The target is a GAF domain-containing protein from Bacteroidota.

Target sequence: MTFEELRQKVIDILKHSNVLKDDKLLQICHLLRDNIDYYDWVGFYFRNGDKEELILGPYAGEPTDHTVIPFGKGICGQVAVSNKNFVVPDVMAQDNYIACSMTVKSEIVVPLFVNDENIGQIDIDSEVLDAFTDLDERFLEDVNSLIAKFLF

Starting minibinder: NERLEALLQMSAPEIQREVQEAAEEDPNPDFQDLVRLIKRSAGRVQELREALARAGGGDRETLRAMIARHAAALTELLREYVEWEEARAQ

Structure prediction before any mutation:
């Protein structure tokens, strides 16, 4: 399934009536994980109110112990501070890496902006080294843009 | 497509210079973003090809897979770039 086809399926999920926001996000996590073979874990983290930390939201994949991530800590915590995409070709080469699984080799984190405010992020783990290209990055920015438009 | 094949035969610095010169004449934000992605993608492919040239043994298969993935992404971005060129010519 192409990124263009997946983009349309994300829109269809977001437009559904009488479905809770978190259930739509969960459906998006499953859609991406089930249709992109190198997306081994797909999840969202959201800022915890006024606290400088991220809270794990909906996700698809193996359970994780990293349900609260302080700003600045790990790949996700760095994105919460930098407000920039972070594409990590090799997680073992990162000094500030919080391992979710021993089999994860690469990761991409894309911040979710609502009204120019970084309120959260989409986080993708892959068991493939250097799995993510510029096409993945653009696709995930697009997914977050759609989420912001329809849900926030 | 002859234009796409010509671009694919260029080195990463040649691609980067070509698309940057086009971006200086077209202020459209979507085109600007496409050019940034092409320049970064071309650089990544070049880095991986240089790594392959230095690599031995088992690392070569992994590097070839990485190169194939990033080169395919660059090809798609360059195809979009050619579509922009064609649209402007109309």
């Amino acid at each position: 399934m192409t990124f263009e086809e997946l983009r349309q399926k994300v829109i269809d999920i977001l437009k559904h009536s009488n479905v809770l926001k978190d259930d739509k996000l969960l459906q998006i996590c499953h859609l991406l994980r089930d249709n992109i073979d190198y997306y081994d874990w797909v999840g969202f983290y959201f800022r915890n109110g006024d606290k400088e930390e991220l809270i794990l939201g909906p996700y698809a994949g193996e359970p994780t112990d990293h349900t609260v991530i302080p700003f600045g800590k790990g790949i996700c915590g760095q994105v919460a501070v930098s407000n920039k995409n972070f594409v990590v070709p090799d997680v073992m080469a990162q000094d500030n890496y919080i391992a979710c699984s021993m089999t994860v080799k690469s990761e991409i984190v894309v911040p979710l902006f609502v009204n120019d405010e970084n309120i959260g992020q989409i986080d993708i783990d892959s068991e493939v080294l250097d799995a993510f290209t510029d096409l993945d990055e653009r696709f995930l920015e697009d997914v977050n843009s759609l989420i912001a438009k329809f849900l926030f | 497509n002859e234009r796409l094949e010509a671009l694919l035969q260029m080195s990463a610095p040649e691609i980067q210079r070509e698309v940057q010169e086009a971006a200086e004449e077209d202020p459209n934000p979507d085109f600007q973003d496409l050019v940034r992605l092409i320049k970064r993608s071309a650089g990544r492919v070049q880095e991986l090809r240089e790594a392959l040239a230095r690599a031995g043994g088992g690392d070569r298969e992994t590097l070839r897979a990485m190169i194939a993935r990033h080169a395919a992404a660059l090809t798609e971005l360059l195809r979009e770039y050619v579509e922009w060129e064609e649209a402007r010519a109309q």

All structures and binding outcomes described here were computed rather than measured.

The first variant made the mutations L37H, H70R, A73N and E76F in the starting binder, which served as the template, or best design so far. Predicted binding was far weaker. H37 and N73 formed hydrogen bonds to target D134, R70 made a salt bridge to target D130, and F76 lay against target L135 and R138. However, the binder shifted, and its R40 lost salt bridges to target D134 and E137. New contacts may not repay the loss of old ones.

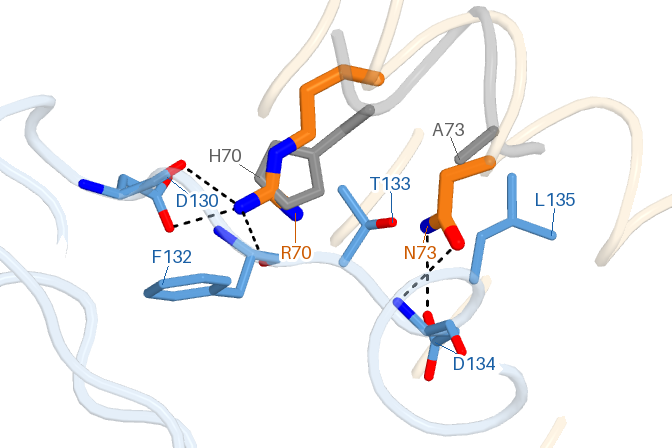
H70R and A73N beside target D130, F132, T133, D134 and L135, with old side chains gray, new ones orange and target residues blue. The close-ups each come from a single predicted structure, whose polar contacts are dashed; a bond that most other predictions lack is treated as absent in the text.

S41H, L48N, M66I and E80Y together came out far behind in the prediction. In the template, M66 rested on target L129 and D130, and E80 paired with target R138. Tyrosine lacks the charge for that pairing, but the variant could not be placed reliably, so the cause remained uncertain.

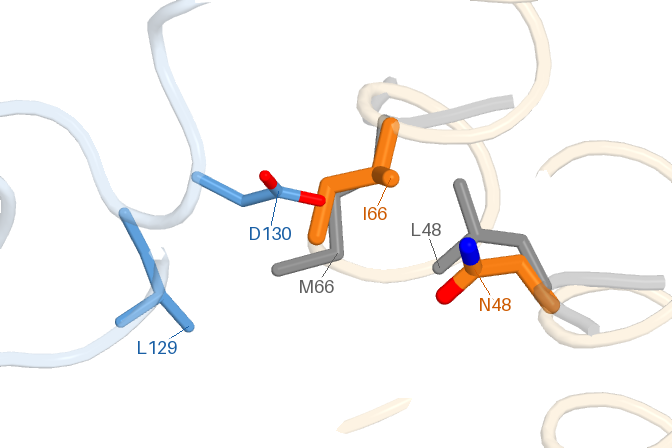
M66I and L48N, laid onto the template's pose, near target L129 and D130.

The calculation strongly disfavored R40N, R69L, A73I and L77W. No dependable binding arrangement emerged. R40N removed the charge facing target D134 and E137, while the bulkier I73 and W77 may have crowded target L135, which A73 and L77 had touched.

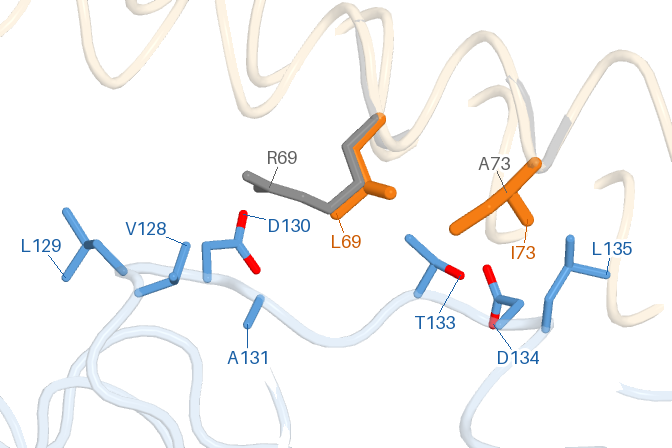
R69L and A73I, overlaid on the template's pose, near target L129, D130, T133 and L135.

With A12L and M66R, predicted binding was stronger. In helix 4, M66 had only packed against target L129 and D130. Arginine gave up the L129 contact but stayed against D130 and added a salt bridge to it. That charge pairing plausibly explains the gain, although L12, which had no lasting target contact, may have contributed. This variant became the template.

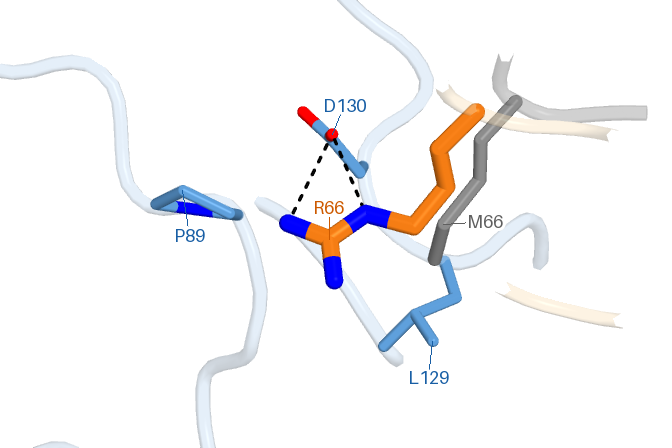
M66R with target P89, L129 and D130.

A variant carrying I38V, E61A, R66M and T75V scored far below the new template. Methionine recovered its contact with target L129 but lost the salt bridge to D130, consistent with a useful charge at binder position 66. The other three positions lay off the interface, and their share of the loss could not be separated.

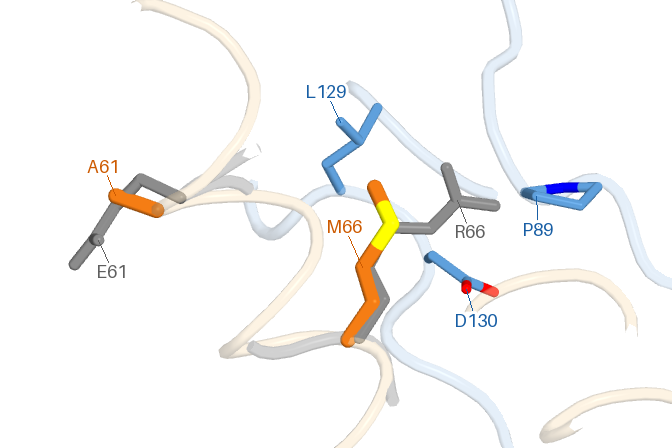
R66M and E61A, shown with target P89, L129 and D130.

The pair S41A and T75V was expected to hurt binding. Binder residue 41 only grazed target D134 as either serine or alanine, and residue 75 made no steady contact. The contacts did not explain the loss.

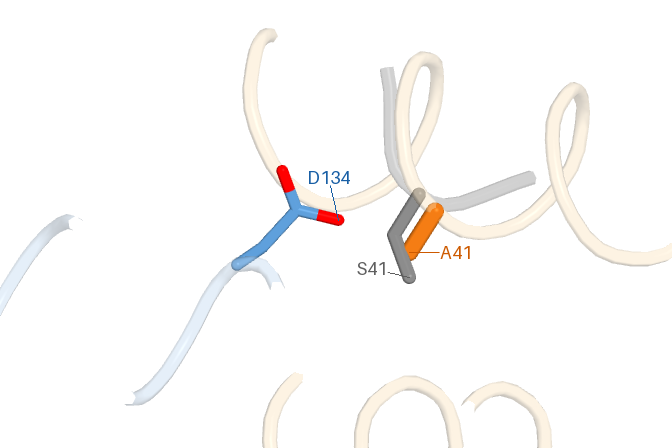
S41A beside target D134.

E5F, P13E, A22G and T75V came out far ahead in the prediction, and all four were carried into the template. None of these positions held a target contact before or after. An effect on the binder's own fold is possible: replacing proline in helix 2, for example, frees the backbone from a rigid ring. No single mutation could be credited.

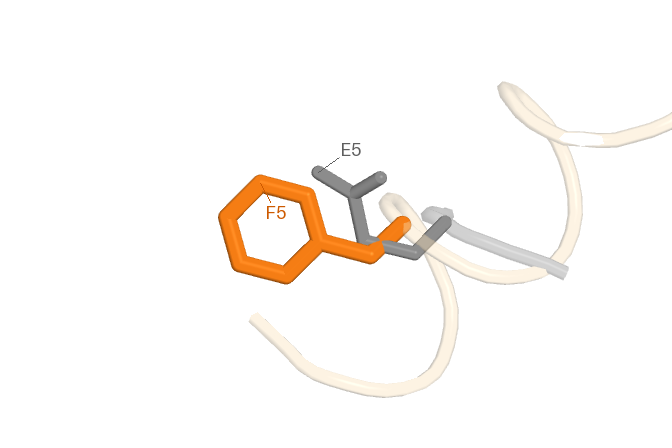
E5F, with no target residue near enough to draw.

Predicted binding was much weaker with R66K, H70N, E76M and E80Q, and the variant found no trustworthy pose. In the template, R66 and H70 held target D130, E76 touched target L135, and E80 paired with target R138. Although lysine preserved a positive charge, altering so much of helix 4 may have loosened its whole contact face.

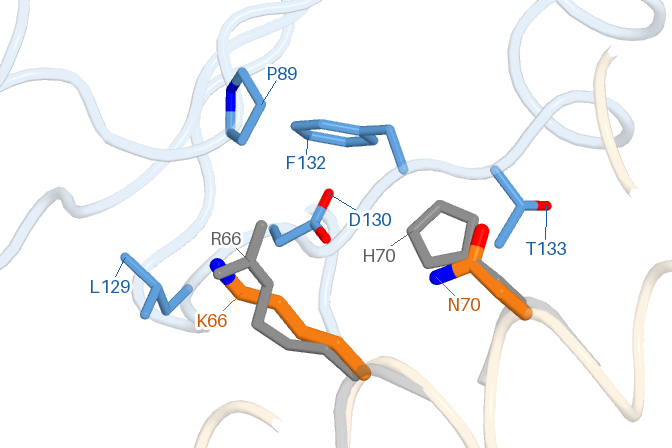
R66K and H70N, superimposed on the template's pose, near target L129, D130, F132 and T133.

Next came L37V with E76N, which the calculation heavily disfavored. Valine kept leucine's contact with target R138, and binder S41 settled against target D134, but the shorter N76 scarcely reached target L135. Glutamate's methylene groups may have helped cover that leucine, since even a charged side chain can supply nonpolar packing.

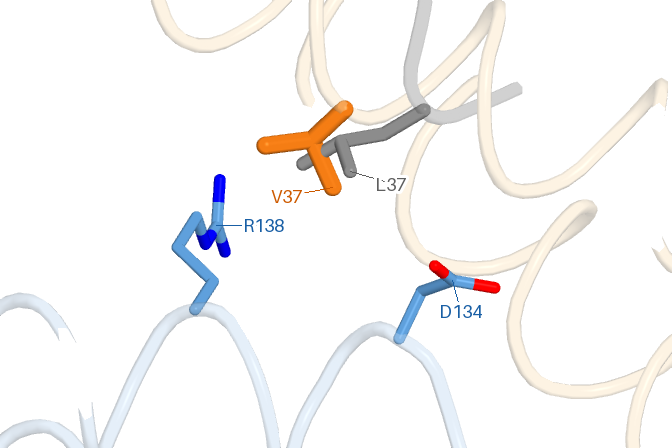
L37V with target D134 and R138.

The combination of L37H, S41N, R66S and E76M scored far below the template. H37 gained a hydrogen bond to target D134, N41 packed against the same residue, and M76 still touched target L135. However, S66 offered target D130 a hydrogen bond in place of a salt bridge, binder H70 lost its packing there, and binder D33 approached the like-charged target E141. These costs may have outweighed the gains, which included a bridge from binder R44 to D130.

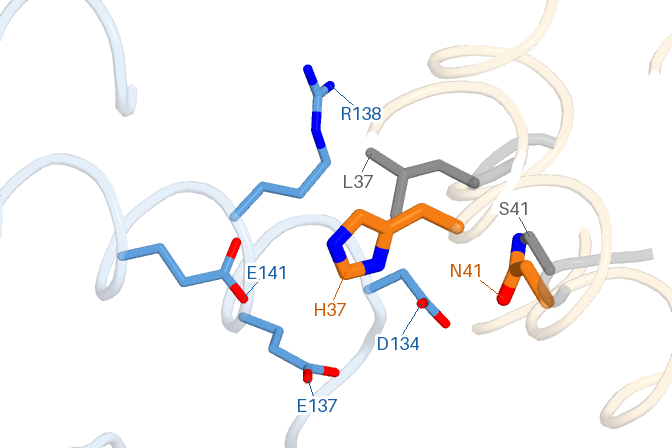
L37H and S41N with target D134, E137, R138 and E141.

L34P, R40W, L48V and R66A were expected to hurt binding greatly. The variant's placement was too uncertain to read contacts from. It lacked the arginines that had paired with target D130, D134 and E137, a likely cost on this acidic surface, and proline may also have distorted the binder's backbone.

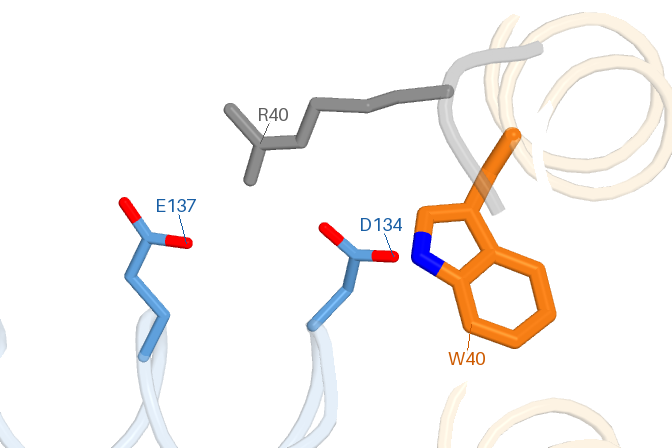
R40W, laid onto the template's pose, near target D134 and E137.

G22A, E50K, E61A and R66Q came out behind in the prediction. Of these positions, only 66 touched the target, where glutamine replaced the salt bridge to D130 with a hydrogen bond. Binder R44 bridged to D130 instead, and binder L37 and S41 gained contacts with target D134. The result again suggested a preference for arginine at 66, although the other mutations, including the reversal at 22, may have mattered.

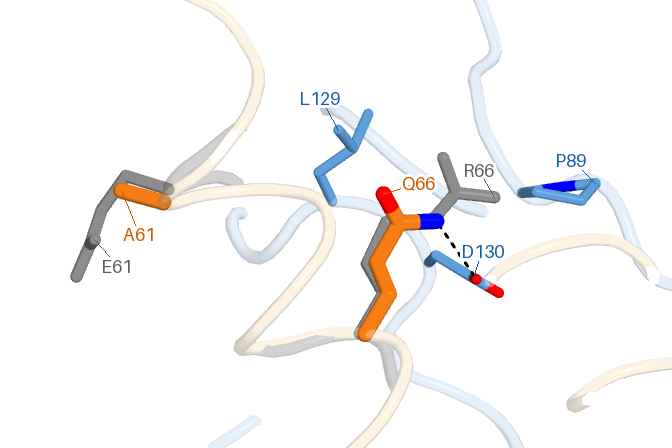
R66Q and E61A, shown with target P89, L129 and D130.

For L48R with R69M, predicted binding was far weaker. The template's R69 donated hydrogen bonds to the backbone of target L129 and D130 and lay against A131 and T133. Methionine, whose side chain has no such donor, kept only the T133 contact. New salt bridges from binder R48 to target D130 and binder R44 to target E137 did not rescue the variant, suggesting that the hold on the backbone mattered more.

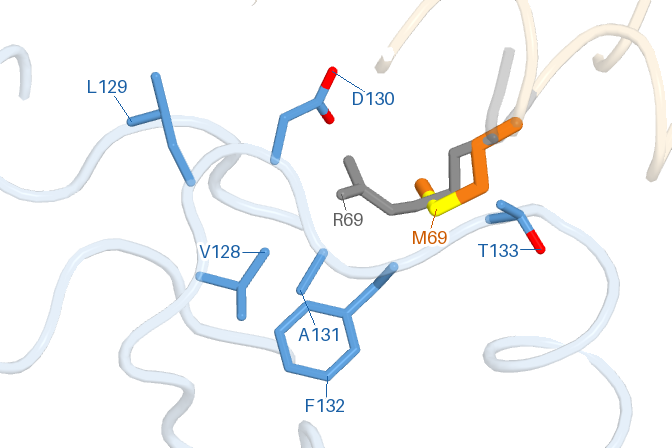
R69M beside the target loop from V128 to T133.

The calculation strongly disfavored R40D, T62F, R66N and A73S, and gave no reliable pose. R40D put a negative charge where arginine had met target D134 and E137, while R66N removed the charge facing target D130. Repulsion and lost attraction were plausible causes.

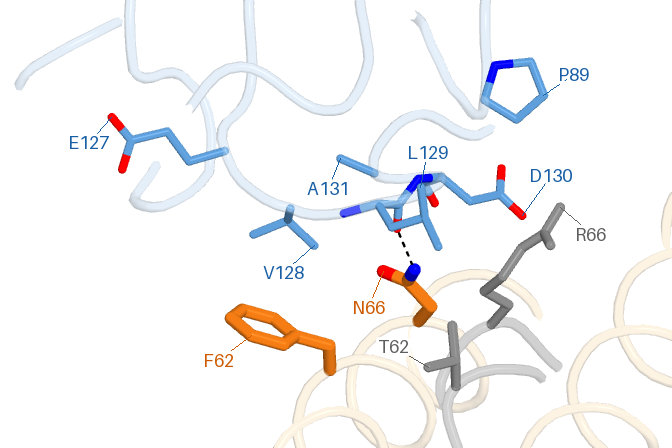
R66N and T62F with target P89 and E127 through A131.

A73S with E80Q scored far below the template. Serine kept alanine's contacts with target T133 and L135 and added a hydrogen bond to T133. Glutamine reduced the salt bridge with target R138 to a hydrogen bond. Either the lost charge pair or the cost of placing a hydroxyl beside a leucine could explain the result.

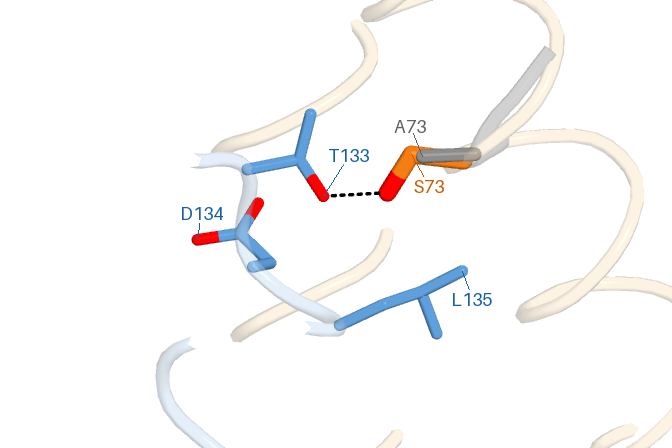
A73S with target T133, D134 and L135.

The best design overall carried E5F, A12L, P13E, A22G, M66R and T75V. Its predicted binding was far stronger than that of the starting binder, and its interface was modelled with confidence.

Final sequence: NERLFALLQMSLEEIQREVQEGAEEDPNPDFQDLVRLIKRSAGRVQELREALARAGGGDRETLRARIARHAAALVELLREYVEWEEARAQ

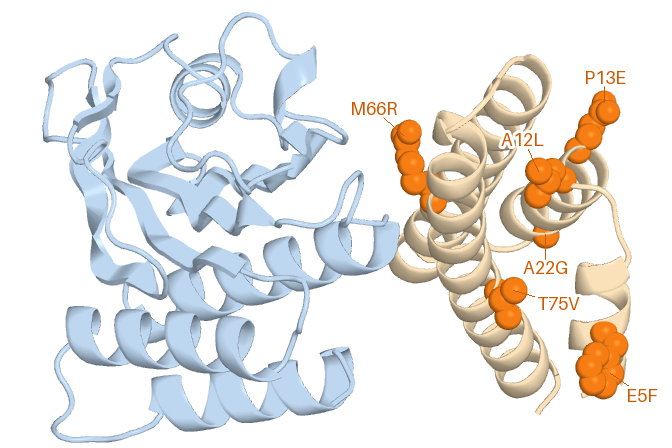
The final complex, with the target pale blue, the binder pale orange and side chains that differ from the start as orange spheres.

Against this target, the predictions favored a binder that matches charges along helices 3 and 4: R40 for target D134 and E137, R66 for target D130, and E80 for target R138. They also favored hydrogen bonding to the target loop, with R69 on the backbone of L129 and D130, and H70 on D130. Packing completed the site, with a small A73, a long E76 and a nonpolar L77 around target L135, and L37 against target R138.

Variants that neutralized or reversed those paired charges, replaced R69, or changed the side chains around target L135 were disfavored, even when they gained polar contacts. Because mutations always came in groups, these preferences remain inferences. Positions off the interface also deserve attention, since the largest predicted gain came from mutations with no steady target contact.